# Fitting a nanobody to an Fe-S cluster protein

The chemical problem is to cover a surface where leucines and methionines lie among acidic and basic side chains. The target is an Fe-S cluster protein from Bacteria candidate phyla, and the binder is a nanobody. All structures here are computed, and each outcome reflects a prediction, not a measured affinity.

Target sequence: MAILSADVYKEMILDLYKNPLHRGVLDPCDVWHRDGSMFCGDDITIFIRFGKGKIIEDISHSGHGCAISQAAVSLLTEHVKKKTKDDALHITNEQMVAMLGIPISPARMGCALLGLKALRGALEKET

Starting nanobody: EVQLVESGGGLVQAGGSLRLSCVASGITISNKIMAWYRQPPGNERDWVATILRRRTYYADSVKGRFTVSRDNAKNTLYLQMNSLEPEDTATYYCWDRSDNIWGQGTLVTVSS

Backbone model:
Amino acid sequence: MAILSADVYKEMILDLYKNPLHRGVLDPCDVWHRDGSMFCGDDITIFIRFGKGKIIEDISHSGHGCAISQAAVSLLTEHVKKKTKDDALHITNEQMVAMLGIPISPARMGCALLGLKALRGALEKET
Amino acid sequence: EVQLVESGGGLVQAGGSLRLSCVASGITISNKIMAWYRQPPGNERDWVATILRRRTYYADSVKGRFTVSRDNAKNTLYLQMNSLEPEDTATYYCWDRSDNIWGQGTLVTVSS
Repeated sequence: MAILSADVYKEMILDLYKNPLHRGVLDPCDVWHRDGSMFCGDDITIFIRFGKGKIIEDISHSGHGCAISQAAVSLLTEHVKKKTKDDALHITNEQMVAMLGIPISPARMGCALLGLKALRGALEKET
Repeated sequence: EVQLVESGGGLVQAGGSLRLSCVASGITISNKIMAWYRQPPGNERDWVATILRRRTYYADSVKGRFTVSRDNAKNTLYLQMNSLEPEDTATYYCWDRSDNIWGQGTLVTVSS
């Protein structure tokens, strides 16, 4: 894995913070889950509608947070749209951090992974 | 087998243009974060451009001269390079950032 300069990716992170992908409430949806960070006050809700074969047919997010958490959930929701539930459940913490493309300090790790935590929570509600 | 294969490199005079192609097989790139990087001789890989859906981002050194795009029907990523300068000489790599897959690279040499 190549670790790339933070300056290179700041533009994308700031753009996704200002202009998120998949932002909004999805209604109707099959499952949703909200998660929050006790330390930074961020929260993210993930909404999912499934299609045939447990494909994530549509996905959205809402909530508030820092640029890292909001950019991360934009990238994550774009990545998992049209994947199966099982494929989405196999996304690792390392893969989520790699999508951001910048070094993530231990203090920021909770922000970087909040969307993934919310996604996992929503996927576990699928029956 | 998943592969990214770059092509279109070669020798070009300063001021000229080239279009690089990166053909993907084994994956669909339409919803991926895709990027171009370049490695000048004896140097580290430098970021050139990134595409996320229809959003594009460029290194300052190439803004206004290079354009990244993709053709979903051909599963191909492109880099249009205009107004080439000798400092653009490098091996250019295609990168599927979403899946962390690199191509083998294509050499671009810009002569004065």

Numbering runs sequentially along each chain, without an antibody scheme. Each variant is made from, and compared with, the parent sequence, meaning the best design so far.

## CDR1 and the polar rim

Binder K32 sits near the target's like-charged K83, and I33 rests against target L75. What do K32E and I33Q do together?

Predicted affinity is much higher, and this variant becomes the parent sequence. E32 forms a salt bridge with K83 and hydrogen-bonds to target H79. Q33 contacts target M12 and hydrogen-bonds to the M99 backbone. Turning repulsion into attraction probably helps, though either mutation may contribute.

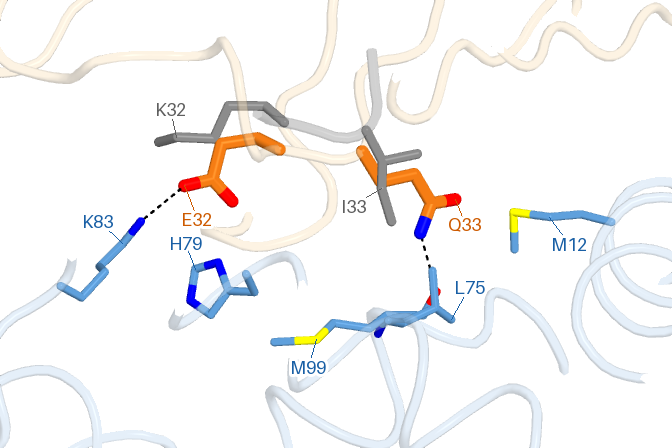
K32E and I33Q near target M12, L75, H79, K83 and M99, with old side chains gray, new ones orange and target residues blue. Each close-up shows one of several predicted models, with close polar atoms joined by dashes; the text counts only contacts that most of the models share.

Binder E32 now engages target H79 and K83. How does the neutral E32Q compare?

The modelled interaction gets weaker. Q32 only grazes both residues despite its similar size, suggesting that the charge matters.

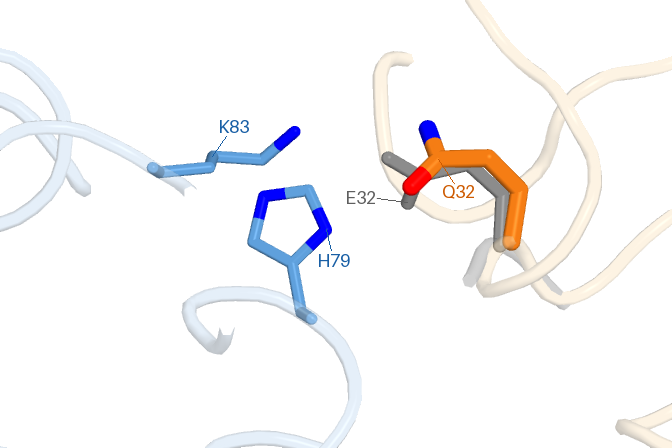
E32Q beside target H79 and K83.

And if E32R places a positive charge by those same target residues?

The calculation strongly disfavors it. R32 puts like charges together at K83, and binder Q33 loses its backbone hydrogen bond. The series points to acidic over neutral over basic here.

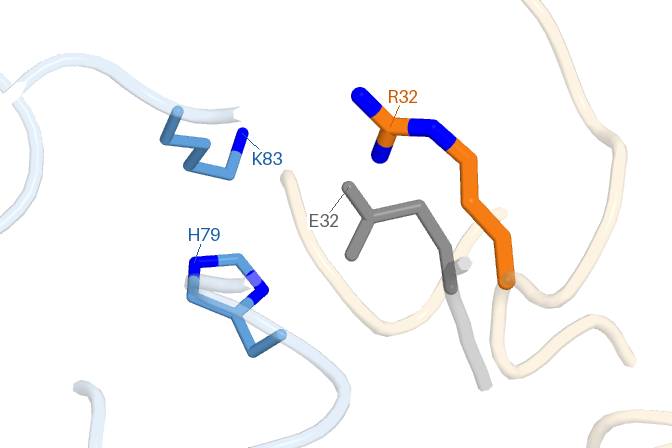
E32R beside target H79 and K83.

## Across the three loops

Binder Y58 in CDR2 skims target E11, while D99 in CDR3 skims H79 and Q95. What follows from Y58R with D99Y?

Predicted affinity is lower. R58 finds no lasting partner. Y99 lies against target H79 and K83, but binder R53 loses its salt bridge to target E78, so the ring may disturb the surrounding fit.

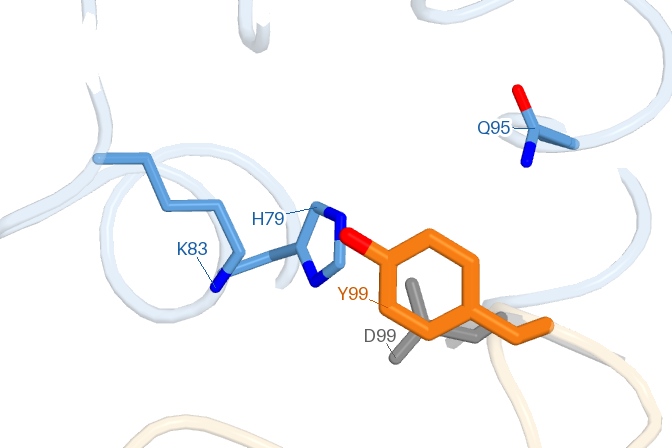
D99Y near target H79, K83 and Q95.

Binder Y57 lies on target E11, M12 and D15, hydrogen-bonding to the last; R97 rests on A98, M99 and G101. What about Y57T with R97M?

The pair is predicted to be harmless, with no clear gain, so the parent sequence stays. T57 keeps E11 and M12 but loses D15, and M97 makes only glancing contact. New contact between binder T50 and target M12 may compensate.

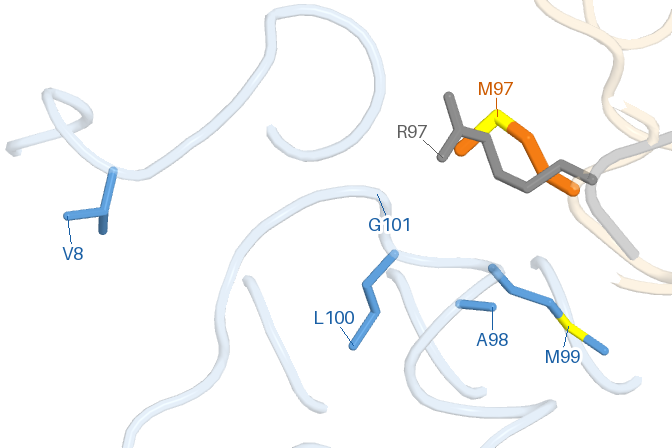
R97M near target A98, M99, L100 and G101.

Binder Q33 touches target M12 and hydrogen-bonds to the M99 backbone. How does Q33D fare?

It is predicted to be very harmful. No reliable binding arrangement emerges, so contacts cannot explain the result. Plausibly, a short, charged side chain is costly to bury beside methionines.

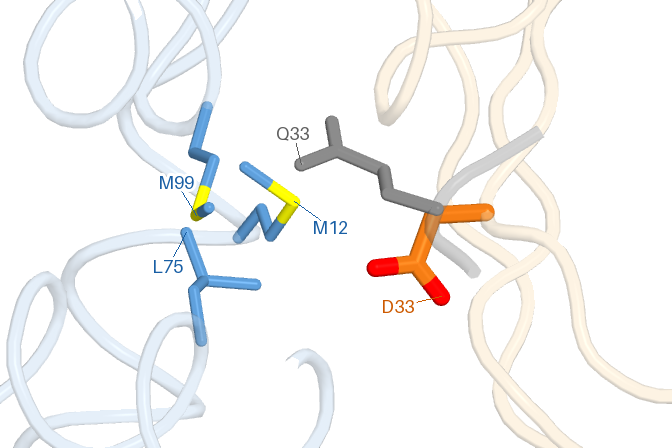
Q33D near target M12, L75 and M99.

Binder N31 hydrogen-bonds to the target's K81 backbone. R55 pairs with target D15, hydrogen-bonds to the N19 backbone and lies along N19 and L21. What do N31T and R55K do?

The modelled interaction gets much weaker. T31 loses the backbone bond, and K55 keeps only the salt bridge. Lysine probably cannot replace arginine's broad, hydrogen-bonding tip, although either mutation could be responsible.

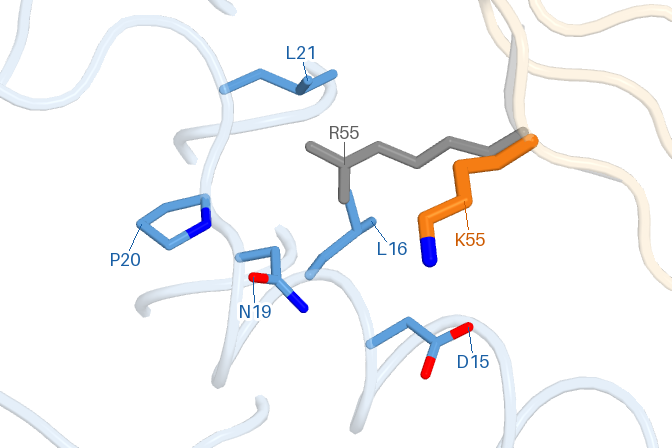
R55K near target D15, N19 and L21.

Binder Y58 hardly reaches target E11. What does Y58R do alone?

Predicted affinity is essentially unchanged, and the parent sequence is kept. R58 again has no steady partner. This suggests that D99Y drove the earlier pair's decline.

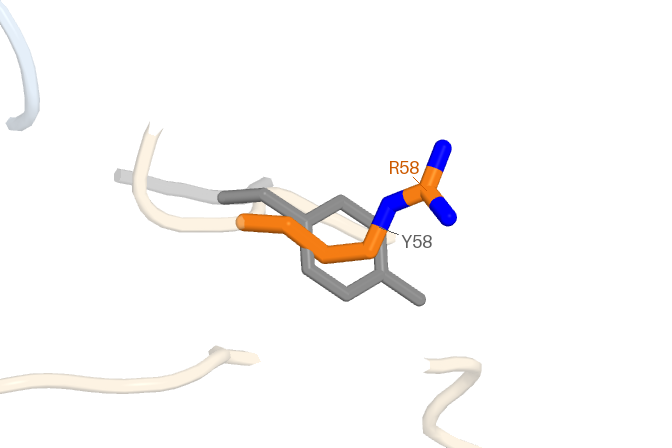
Y58R, with no target residue close enough to be drawn.

Binder S30 brushes target E78, and D99 brushes H79 and Q95. What comes of S30D with D99E?

The calculation strongly disfavors this variant. Neither new residue holds a contact, and binder E32 and Q33 lose their hydrogen bonds to target H79 and M99. Repulsion between D30 and E78 is possible, but neither mutation is tested alone.

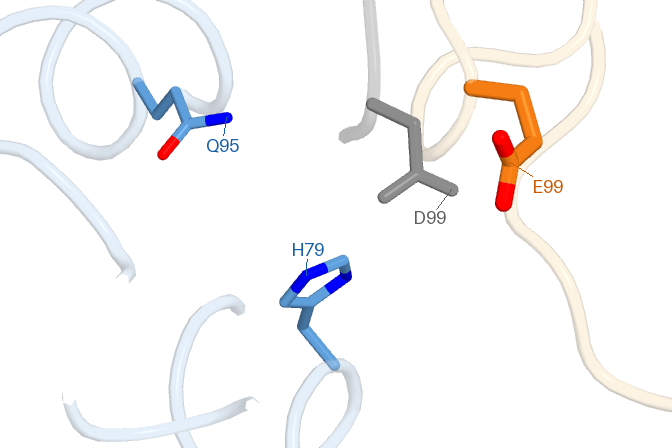
D99E near target H79 and Q95.

Now Y57D replaces the ring lying on target E11, M12 and D15, while D99E lengthens the acid near H79. What is the result?

Predicted affinity is far lower, and the placement of the binder is uncertain. An acid between target E11 and D15 would likely be repelled, unlike the neutral threonine tried earlier. D99E may also contribute.

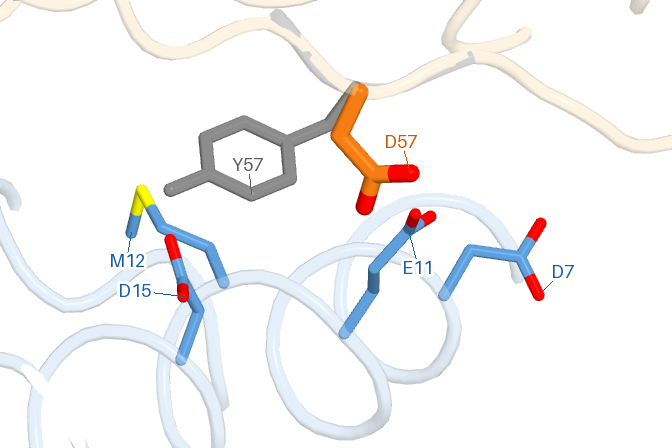
Y57D laid onto the parent sequence's pose, near target E11, M12 and D15.

## CDR2 and its neighbors

Binder T50 only just reaches target M12. What happens with the larger, nonpolar T50L?

It is predicted to be harmful. L50 contacts target Y9 and M12, but binder R97 loses contact with A98 and G101. The added bulk may unsettle CDR3.

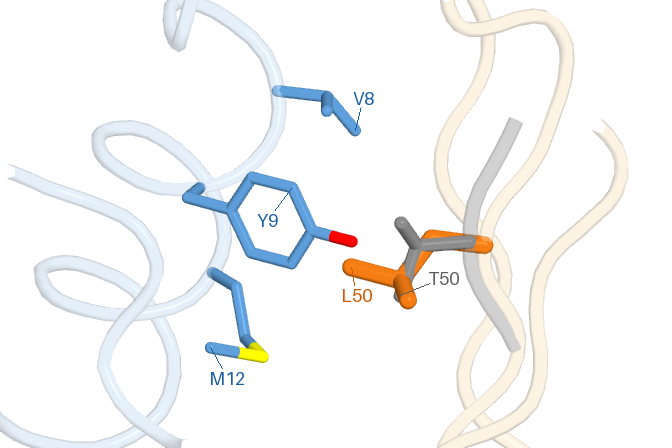
T50L near target V8, Y9 and M12.

Binder L52 nestles against the target's L16, L21 and L75. How does L52F suit this hydrophobic patch?

The calculation strongly disfavors it and yields no dependable pose. With no contacts to inspect, one can only suspect that the rigid ring fits less comfortably.

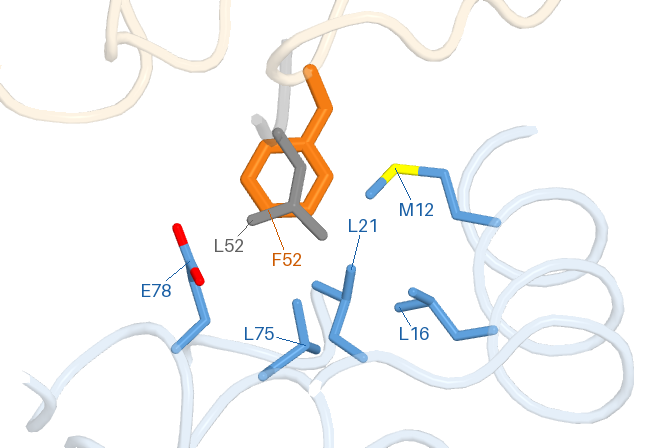
L52F near target L16, L21 and L75.

What if L52F, at that same leucine patch, comes with R55N, which replaces the arginine bound to target D15 and N19?

Again the modelled interaction is much weaker. F52 does reach the leucines and target E78, so the ring can be accommodated, but N55 scarcely reaches D15. Losing arginine's contacts probably hurts, and the ring may carry its own cost.

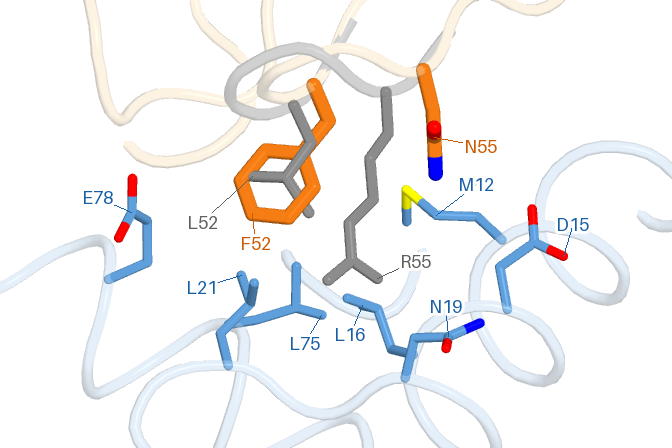
L52F and R55N near target D15, L16, N19, L21 and L75.

Binder R53 forms a salt bridge with target E78. What is the effect of R53A?

Predicted affinity is higher, making this the new parent sequence. A53 touches target L21, and binder N31 now hydrogen-bonds to E78. Perhaps the salt bridge contributes little, and removing the long side chain frees E78 for another partner.

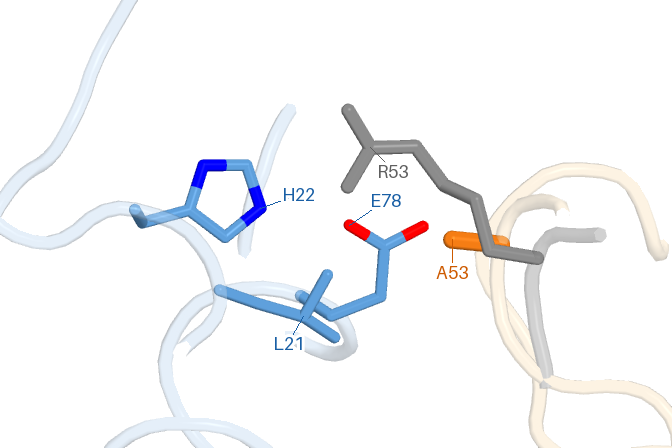
R53A near target L21, H22 and E78.

Binder R55 still holds target D15 and the N19 loop, while R97 hydrogen-bonds to target Y9 and the A98 backbone. What do R55E and R97Y bring?

They are predicted to be very harmful, and the binder shifts position. E55 keeps only target L21, Y97 engages H79 and M99, and binder E32 loses its bond to H79. Repulsion from D15 and competition for H79 are both plausible causes.

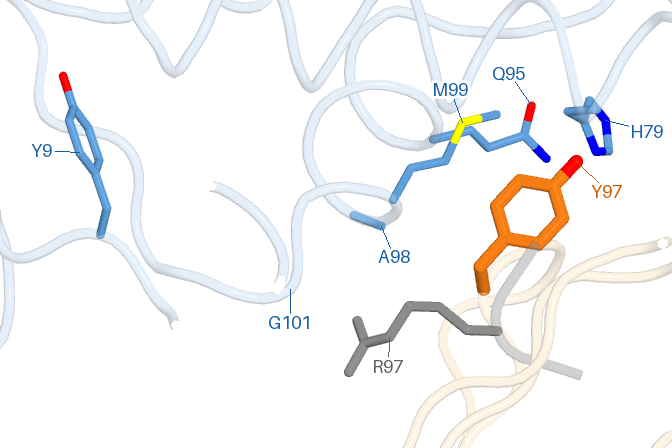
R97Y near target Y9, H79, A98 and M99.

Binder N31 hydrogen-bonds to target E78, and L52 contacts L16, L21 and L75. How do N31H and L52V fare together?

The calculation favors this variant, and both mutations are kept. H31 preserves the E78 bond and also lies against target K81 and K82, while V52 retains only L75. Histidine's wider contact may explain the gain, but the two effects are not separated.

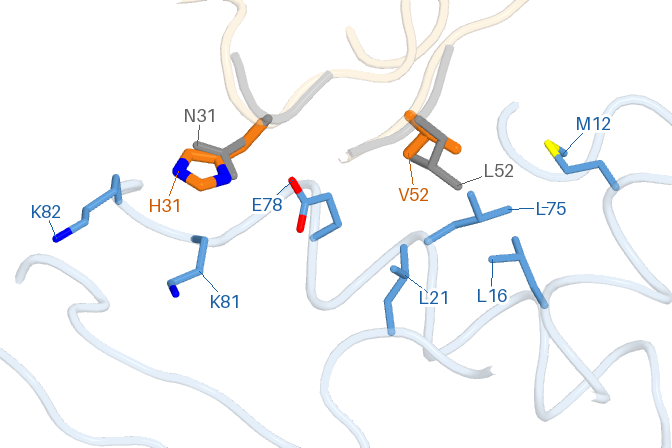
N31H and L52V near target L21, L75, E78, K81 and K82.

## The whole interface

The best design carries N31H, K32E, I33Q, L52V and R53A. Its interface is confidently modelled, and its predicted affinity is far above that of the start.

Final nanobody: EVQLVESGGGLVQAGGSLRLSCVASGITISHEQMAWYRQPPGNERDWVATIVARRTYYADSVKGRFTVSRDNAKNTLYLQMNSLEPEDTATYYCWDRSDNIWGQGTLVTVSS

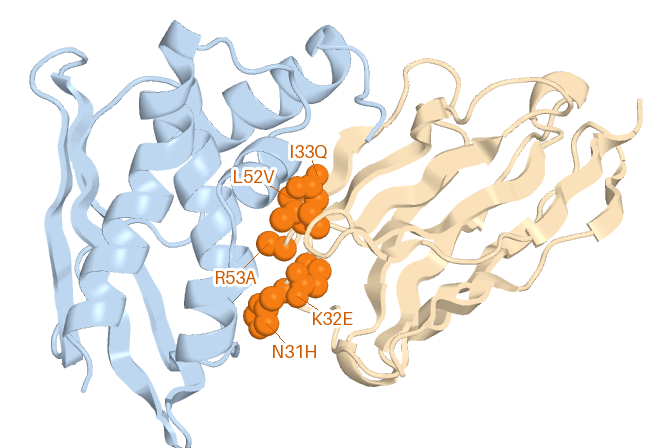
The final complex, with the target pale blue, the binder pale orange and side chains that differ from the start as orange spheres.

The predictions favor an acid at binder position 32, facing target H79 and K83, and neutral glutamine at 33, by M12 and M99. They favor histidine at 31, against E78, combined with a modest aliphatic residue at 52, against L75, and a small one at 53, by L21. Arginine at 55 appears important for D15 and the N19 loop, although it is only ever changed alongside another residue.

Binder Y57 and R97 also contact the target but tolerate joint replacement by threonine and methionine, and position 58 seems permissive. Framework Y37 and W47 cover target L4 and V8 and remain untested.

The calculations argue against positive charge at 32, aspartate at 33 and added bulk at 50 or 52. More tentatively, they disfavor tyrosine at 99 and acids at 30, 55 or 57, where the target presents acids of its own.